# A helical minibinder against a PepSY domain-containing protein

The surface that the binder covers has two parts: a hydrophobic, partly helical stretch at the target's N-terminus, and a patch of strands and loops joined by the C-terminal tail. The target is a PepSY domain-containing protein from Cyclobacteriaceae, and the binder is an 89-residue chain of three helices. All structures and binding outcomes here are computed, and none comes from an experiment.

Target sequence: MRFIKTVVFSIFVFPFLPSFGFAQNEVKIEREVGIKEKLVPSEASEWLYDAFEEAKKPNWFQEFSLNGYSYEAKFRLEGKYYSVEFDSLGKIEDVEIEMDFDELDDSVKKNLNQYFSDNYEVHKISKIQIQYTGEEDDLEDFFDENEKEGVTVRYEIEYRGKVSNKVDEIWEGTFGADGTFITKRKIEIRITDNLIF

Starting binder: DDDEDKRLKFKNEMILAIFRMAKAFYDEAEAKGITGRKEAVELLMKRFREELKPRAREIYEKYKNVPGIKKEDVEKFLDEFEKEIEELN

This is the structural model for those sequences.
Amino acid sequence: MRFIKTVVFSIFVFPFLPSFGFAQNEVKIEREVGIKEKLVPSEASEWLYDAFEEAKKPNWFQEFSLNGYSYEAKFRLEGKYYSVEFDSLGKIEDVEIEMDFDELDDSVKKNLNQYFSDNYEVHKISKIQIQYTGEEDDLEDFFDENEKEGVTVRYEIEYRGKVSNKVDEIWEGTFGADGTFITKRKIEIRITDNLIF
Amino acid sequence: DDDEDKRLKFKNEMILAIFRMAKAFYDEAEAKGITGRKEAVELLMKRFREELKPRAREIYEKYKNVPGIKKEDVEKFLDEFEKEIEELN
């Protein structure tokens, strides 16, 4: 009951909150569901353990979005929280590692602070992830051998921001390795309740 | 056990069907320039009836021999989904 109401509301309401003024914003709608490793494509789990030999007892998820689905492994390694995403065929898409703001280079902090002060009256960061993308072998070499060639570094930042006369909104911002803004997407509230099935 | 794995696969296929119907709704709404509430509710109901409803029934048929997967649960889900769309008016 509550799940169905939440799903219908999420599908319908997000397009209409801005659209009463005919504005349309890109919206990120996702749902993660826990899944056993044996039900994940073997290509994904094989890559994970090749790149992260010391990864132990990862939690696997199937992630659904408007563009299809993906698989994600979440685990702690050396005190850091990893999220490793694979496409529906088990091919690596990215590695994201949670960071505290204070862990960022001073130049990155400066650029992020400048972005938030330029665009919002009030902001609150809820999550920072350093994101690594690249070809399968390049990413594996990066994490296994510390070989940096072919790997793109970005920051994915979840934050709440407010401007004058507007409702407080939740965003996912993408920033370059130097902390400069690239793009952003609105985040819908994640739906994590059990299905009735 | 094997039945539990099949029940999870059933659940995941149903979730995928919901997101595929949502994608179809957004794509058509954008293509038609739909900005009115009534028009959007009508489109969402059309996508539900033409996309989600038949797909959900196909998924049921695929998994109907798995213990715990019941036709009445799928039909109740579809009825409740339709009701929630109607209440958006």

Each step makes one or more substitutions in the binder and is compared with the current lead, the best design up to that point.

## Step 1: Lys11Asn, Phe19Gly and Asp73Ser

With Lys11Asn, Phe19Gly and Asp73Ser, predicted affinity decreases, and the starting design remains the lead. No reliable complex emerges. In the lead, binder Phe19 on helix 1 lies against target Ile29, Arg31, Phe64 and Ser65, while binder Lys11 touches target Leu195 and binder Asp73 grazes target Phe197. Losing the aromatic ring for a helix-weakening glycine is the likeliest cause, though it is not tested alone.

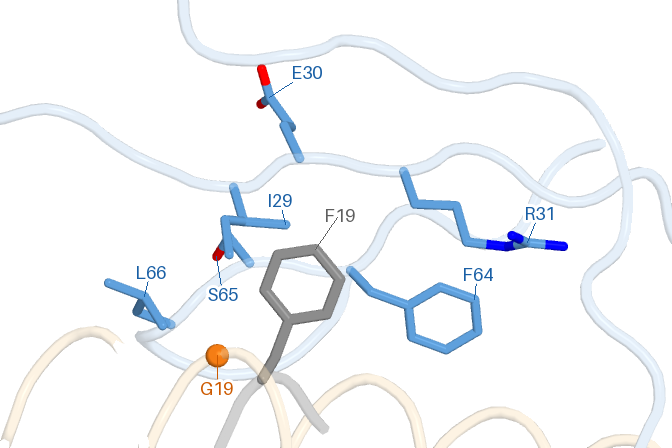
Phe19Gly near target Ile29, Arg31, Phe64 and Ser65, with the old side chain in gray, the new one in orange and target residues in blue. In every panel, a dashed line is a polar contact in that particular model; the text follows the consensus of the predictions, so the two can differ.

## Step 2: Leu8Met

Leu8Met is computed to be favorable and enters the lead. Near the start of helix 1, both side chains rest against target Ile35 and Leu39, so the contacts do not explain the gain. Flexible methionine may simply fit this aliphatic pair better.

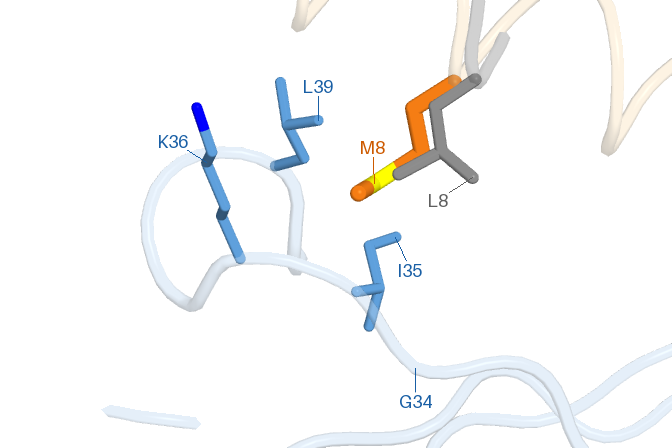
Leu8Met beside target Ile35 and Leu39.

## Step 3: Met8Gln, Tyr26Leu and Glu30Lys

Met8Gln, Tyr26Leu and Glu30Lys together come out ahead in the prediction, and all three are kept. Binder Gln8 retains target Leu39 but loses Ile35. Binder Leu26 gives up tyrosine's hydrogen bonds to the backbone of target Ser10 and Ile11, yet still meets Ile11, Pro15 and Leu66. Binder Lys30 has no stable partner, where glutamate brushed target Gln24. Binder Ile18 newly reaches target Phe3 and Val7 as helix 3 sheds some contacts. No single substitution can take the credit.

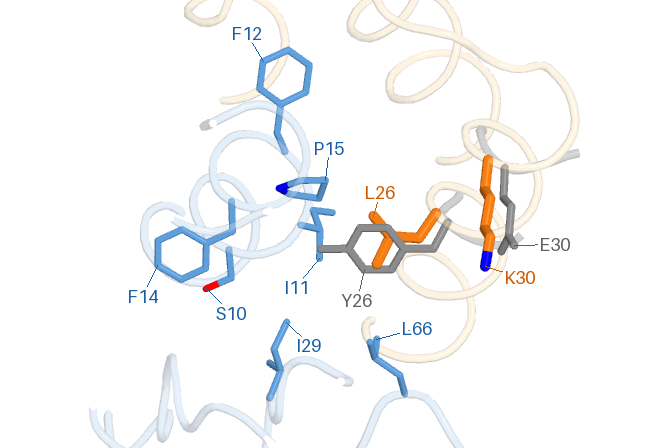
Tyr26Leu and Glu30Lys, with target Ser10, Ile11, Pro15 and Leu66.

## Step 4: Ile15Arg and Phe77Leu

Ile15Arg with Phe77Leu sends computed binding sharply down, and the pair is dropped. Binder Ile15 sits against target Phe64 and Leu195. Arginine keeps Phe64 and reaches Val33, but brings a positive charge close to target Arg31, and the binder shifts. On helix 3, Leu77 keeps phenylalanine's partners, target Ile4 and Phe197, so repulsion at position 15 is the more plausible cause.

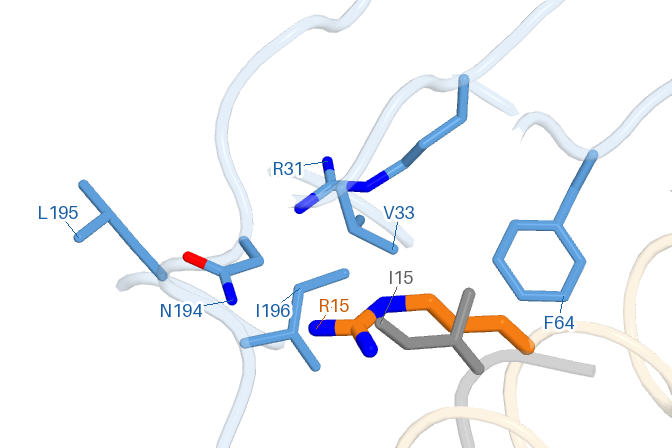
Ile15Arg among target Arg31, Val33, Phe64 and Leu195.

## Step 5: Asn12Leu

Predicted affinity increases with Asn12Leu, which joins the current lead. Binder Asn12, on helix 1, hydrogen-bonds to target Gln62 and touches Phe64. Leucine loses the bond but stays against both residues and extends to target Val33 and Ile35. Binder Gln8 also regains target Ile35 and bonds to the backbone of Gly34. Filling this mostly nonpolar site appears to be worth more than the lost hydrogen bond.

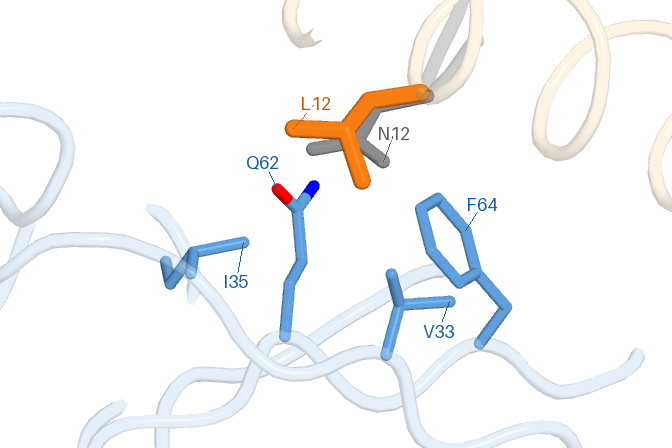
Asn12Leu with target Val33, Ile35, Gln62 and Phe64.

## Step 6: Asp73Phe and Phe77Leu

A design carrying Asp73Phe and Phe77Leu is less likely to bind, by the model, and is set aside. In the lead, binder Phe77 contacts target Ile4 and Phe197, and binder Asp73 only skims Phe197. Neither replacement holds a lasting contact. The binder moves, and its Met14 also loses target Phe197, suggesting a looser hold on the tail.

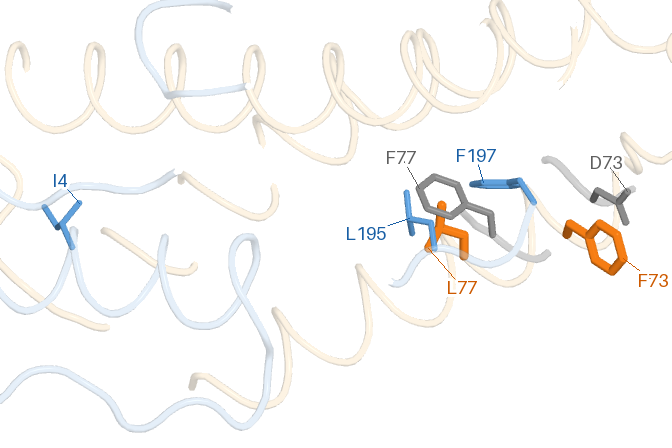
Phe77Leu and Asp73Phe near target Ile4, Leu195 and Phe197.

## Step 7: Leu16Met and Leu26Val

Leu16Met and Leu26Val come out behind in the prediction, so the lead stands. Binder Met16 keeps leucine's contacts with target Phe64 and Tyr69. Binder Val26 retains target Pro15 but trades Ile11 and Leu66 for Phe14. Valine's β-branching is poorly suited to a helix and may contribute, although the effects of the substitutions cannot be separated.

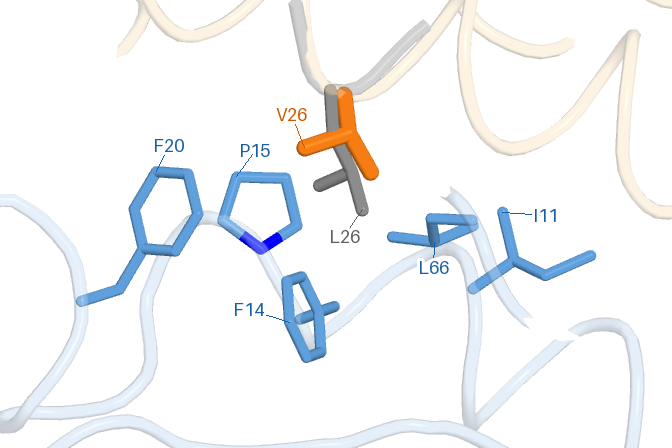
Leu26Val with target Ile11, Phe14, Pro15 and Leu66.

## Step 8: Lys9Leu

Lys9Leu leaves predicted affinity essentially unchanged and is not adopted. Either side chain touches only target Leu39. The carbon stem of lysine probably supplies as much nonpolar contact as this spot on helix 1 can use.

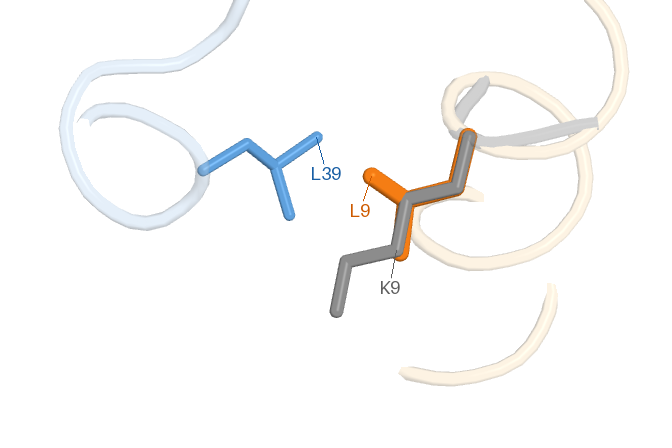
Lys9Leu next to target Leu39.

## Step 9: Leu12Pro

Leu12Pro is computed to be strongly unfavorable, and leucine stays. Proline keeps target Phe64 but loses Val33, Ile35 and Gln62, and binder Gln8 loses its bond to the target Gly34 backbone. Proline probably both underfills the site and distorts helix 1, since it lacks the backbone NH that helical hydrogen bonding needs.

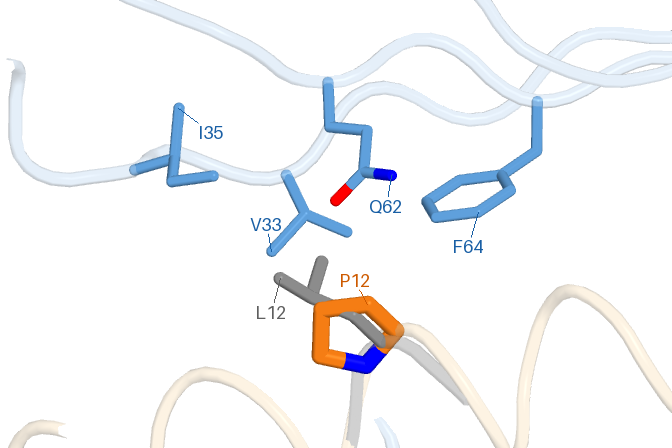
Leu12Pro facing target Val33, Ile35, Gln62 and Phe64.

## Step 10: Phe25Gln, Val41Asp and Glu84Ser

Computed binding goes down with Phe25Gln, Val41Asp and Glu84Ser, and none is retained. These positions, one on each helix, face the target's N-terminal stretch. Binder Phe25 meets target Ile11 and Phe16, whereas glutamine merely grazes Pro15 and Pro18. Binder Asp41 loses valine's contact with target Phe12, and binder Ser84 exchanges target Ile4 and Lys5 for Val8. The binding position shifts, plausibly because these polar groups cover a greasy surface poorly.

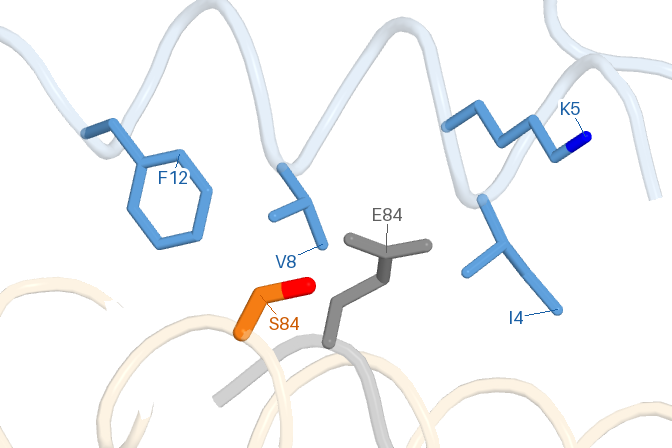
Glu84Ser near target Ile4, Lys5 and Val8.

## Step 11: Leu12Pro and Leu26Tyr

Combining Leu12Pro with Leu26Tyr makes predicted affinity decrease steeply, and the lead is kept. Binder Pro12 again holds only target Phe64. Binder Tyr26 meets target Phe14 and Pro15, losing leucine's contacts with Ile11 and Leu66, and the salt bridge from binder Asp5 to target Lys36 disappears. Proline alone causes a large drop in step 9, so little can be concluded about tyrosine.

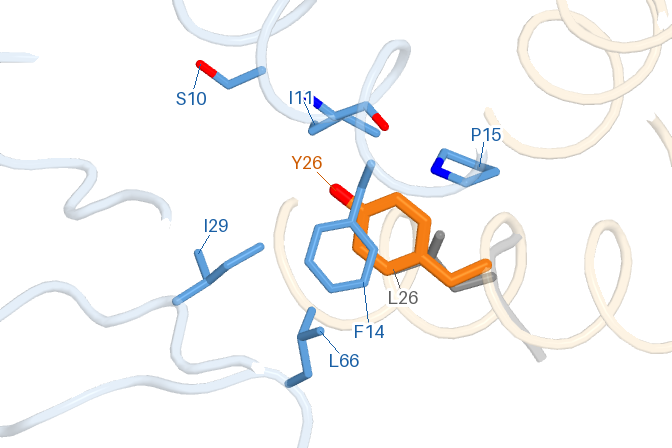
Leu26Tyr with target Ile11, Phe14, Pro15 and Leu66.

## Step 12: Leu12His and Arg37Glu

Leu12His plus Arg37Glu comes out far behind in the prediction and is discarded. Binder His12 keeps all of leucine's partners and adds hydrogen bonds to target Gln62 and the Gly34 backbone. On helix 2, Glu37 touches target Phe12 just as arginine does. These contacts do not account for the loss. Burying a polar ring may be costly, and the charge reversal may also matter.

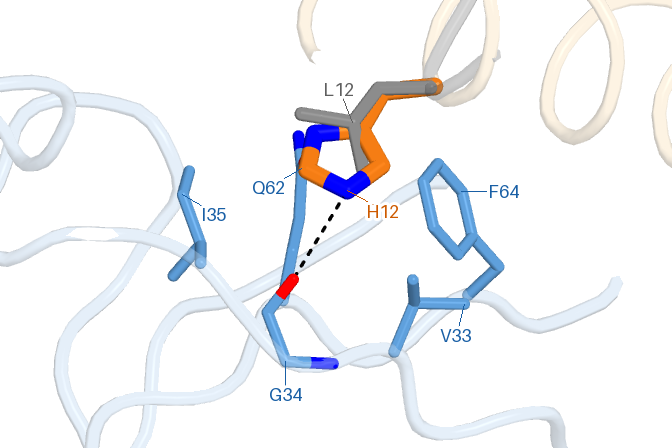
Leu12His among target Val33, Gly34, Ile35, Gln62 and Phe64.

## Step 13: Phe19Ile, Leu26Trp and Val41Ala

Phe19Ile, Leu26Trp and Val41Ala make the binder much less likely to bind, by the model, and the lead is unchanged. The prediction cannot place this variant with confidence. It removes the binder ring spanning target Ile29, Glu30, Arg31, Phe64 and Ser65, adds bulk beside target Pro15 and Leu66, and shortens a side chain touching target Phe12. Any of these could contribute, though step 1 also loses both Phe19 and a reliable complex.

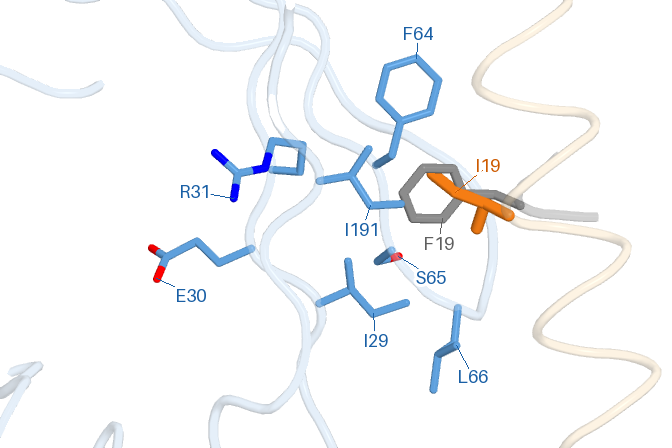
Phe19Ile with target Ile29, Glu30, Arg31, Phe64 and Ser65.

## Step 14: Arg37Leu, Leu44Ser and Glu80Gln

With Arg37Leu, Leu44Ser and Glu80Gln, computed binding stays about level, and they are not carried forward. On helix 2, position 37 moves from target Phe12 to Val13, and position 44 from target Ile11 to Phe12. On helix 3, Gln80 makes firmer contact with target Ile4 than glutamate does. The N-terminal stretch seems able to rearrange against these positions, though gains and losses could also be cancelling.

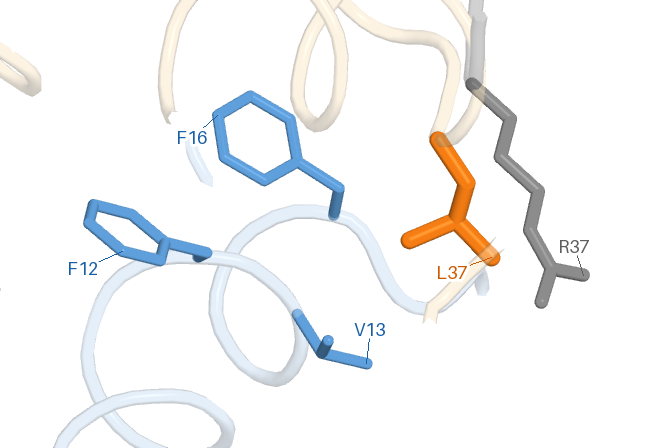
Arg37Leu near target Phe12, Val13 and Phe16.

## Step 15: Gln8Met and Leu26Ala

Gln8Met and Leu26Ala are computed to be favorable together and form the new lead. Binder Met8 gives up glutamine's bond to the target Gly34 backbone while keeping Ile35 and Leu39. Binder Ala26 touches only target Pro15, but binder Phe25 gains target Phe12 and Pro15, and binder Leu44 gains Phe12. Alanine may let the N-terminal stretch settle differently, and methionine may suit its nonpolar partners, but neither is isolated here.

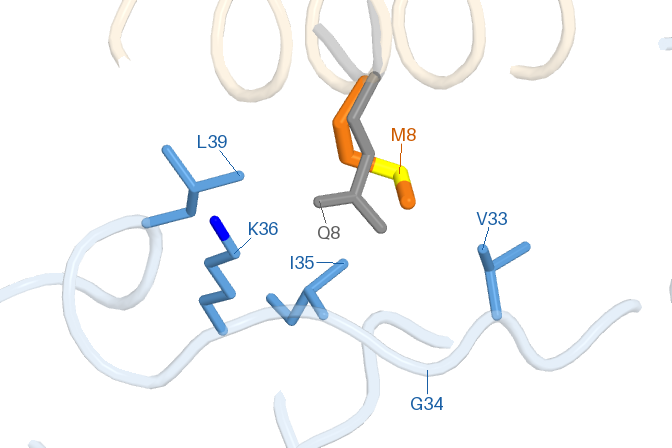
Gln8Met with target Gly34, Ile35 and Leu39.

## Step 16: Lys23Trp and Leu88Tyr

Lys23Trp and Leu88Tyr bring a large decrease in predicted affinity and are left out. Binder Trp23 keeps lysine's contact with target Leu66, adds Gly68, and bonds to the backbone of Ser65 and Leu66. On helix 3, Tyr88 adds target Phe9 to Val8 and Phe12. However, binder Met8 loses target Ile35, and binder Phe19 loses target Ile29 and Glu30. The added bulk may pull helix 1 away from its established contacts.

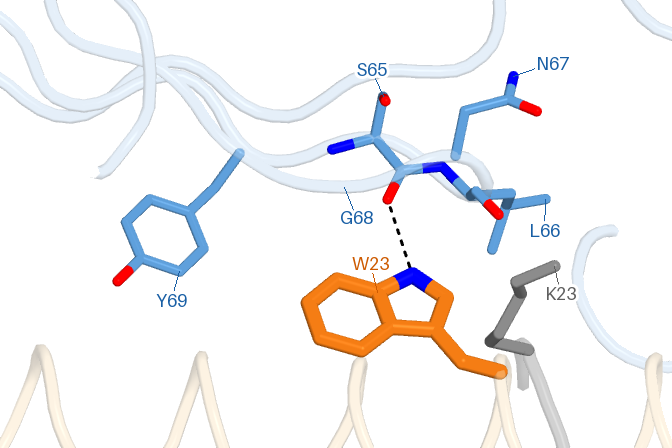
Lys23Trp beside target Ser65, Leu66 and Gly68.

## Step 17: Met8Arg and Ala26Trp

Computed binding goes far down with Met8Arg and Ala26Trp, which are not kept. The model finds no dependable arrangement. Arginine puts a charge where binder Met8 meets target Ile35 and Leu39, near Lys36, while tryptophan may crowd the spot where binder Ala26 meets target Pro15. Either could be responsible.

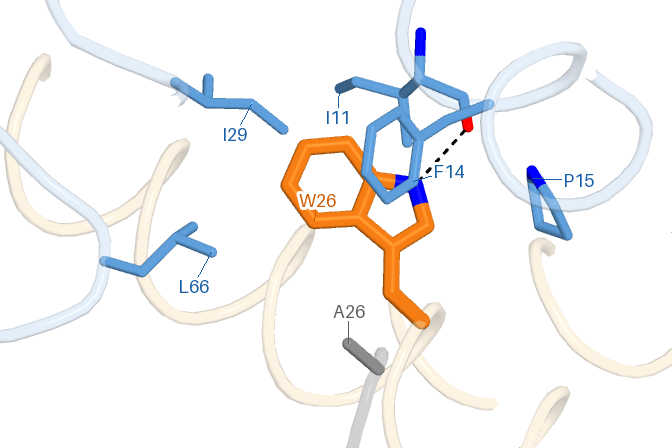
Ala26Trp with target Ile11, Phe14, Pro15 and Leu66.

## The final design

The best design is the lead from step 15, carrying Leu8Met, Asn12Leu, Tyr26Ala and Glu30Lys. It comes out far ahead of the start in the prediction, and its interface is modelled with confidence.

Final binder: DDDEDKRMKFKLEMILAIFRMAKAFADEAKAKGITGRKEAVELLMKRFREELKPRAREIYEKYKNVPGIKKEDVEKFLDEFEKEIEELN

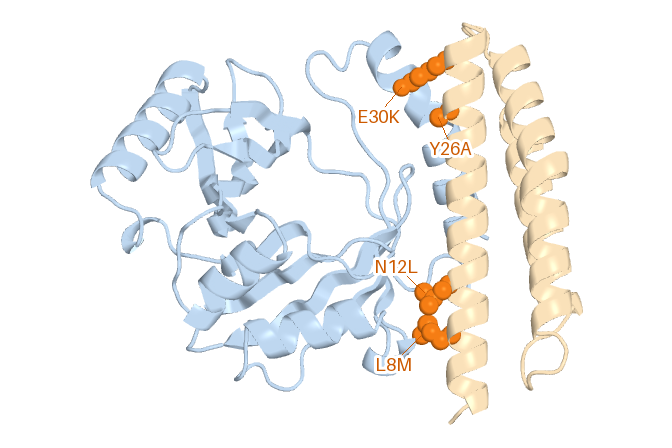
The whole final complex, with the target in pale blue, the binder in pale orange and side chains that differ from the start as orange spheres.

## What the predictions favor

The predictions favor a largely hydrophobic face on binder helix 1. Leucine at position 12, against target Val33, Ile35, Gln62 and Phe64, and methionine at 8, against target Ile35 and Leu39, each have support from a single substitution. Binder Ile15, Leu16 and Phe19 surround target Phe64 and look worth preserving, although they are only changed in combinations. Binder Asp5 pairs with target Lys36 and Lys38.

The target's N-terminal stretch appears to want nonpolar cover from binder Phe25 and Val41, with Phe77 linking it to the tail. Alanine or leucine at binder position 26 features in improved designs, while the variant with valine falls behind and both with tryptophan lose a reliable complex. Binder position 9 takes lysine or leucine about equally, and 37, 44 and 80 tolerate the combination tried.

The clearest thing to avoid is proline at binder position 12. Combined substitutions also argue against histidine there, arginine at 8 or 15 near the target's positive charges, and added bulk at 23 and 88. Extra hydrogen bonds do not reliably raise predicted affinity on this surface, where nonpolar fit seems to matter more.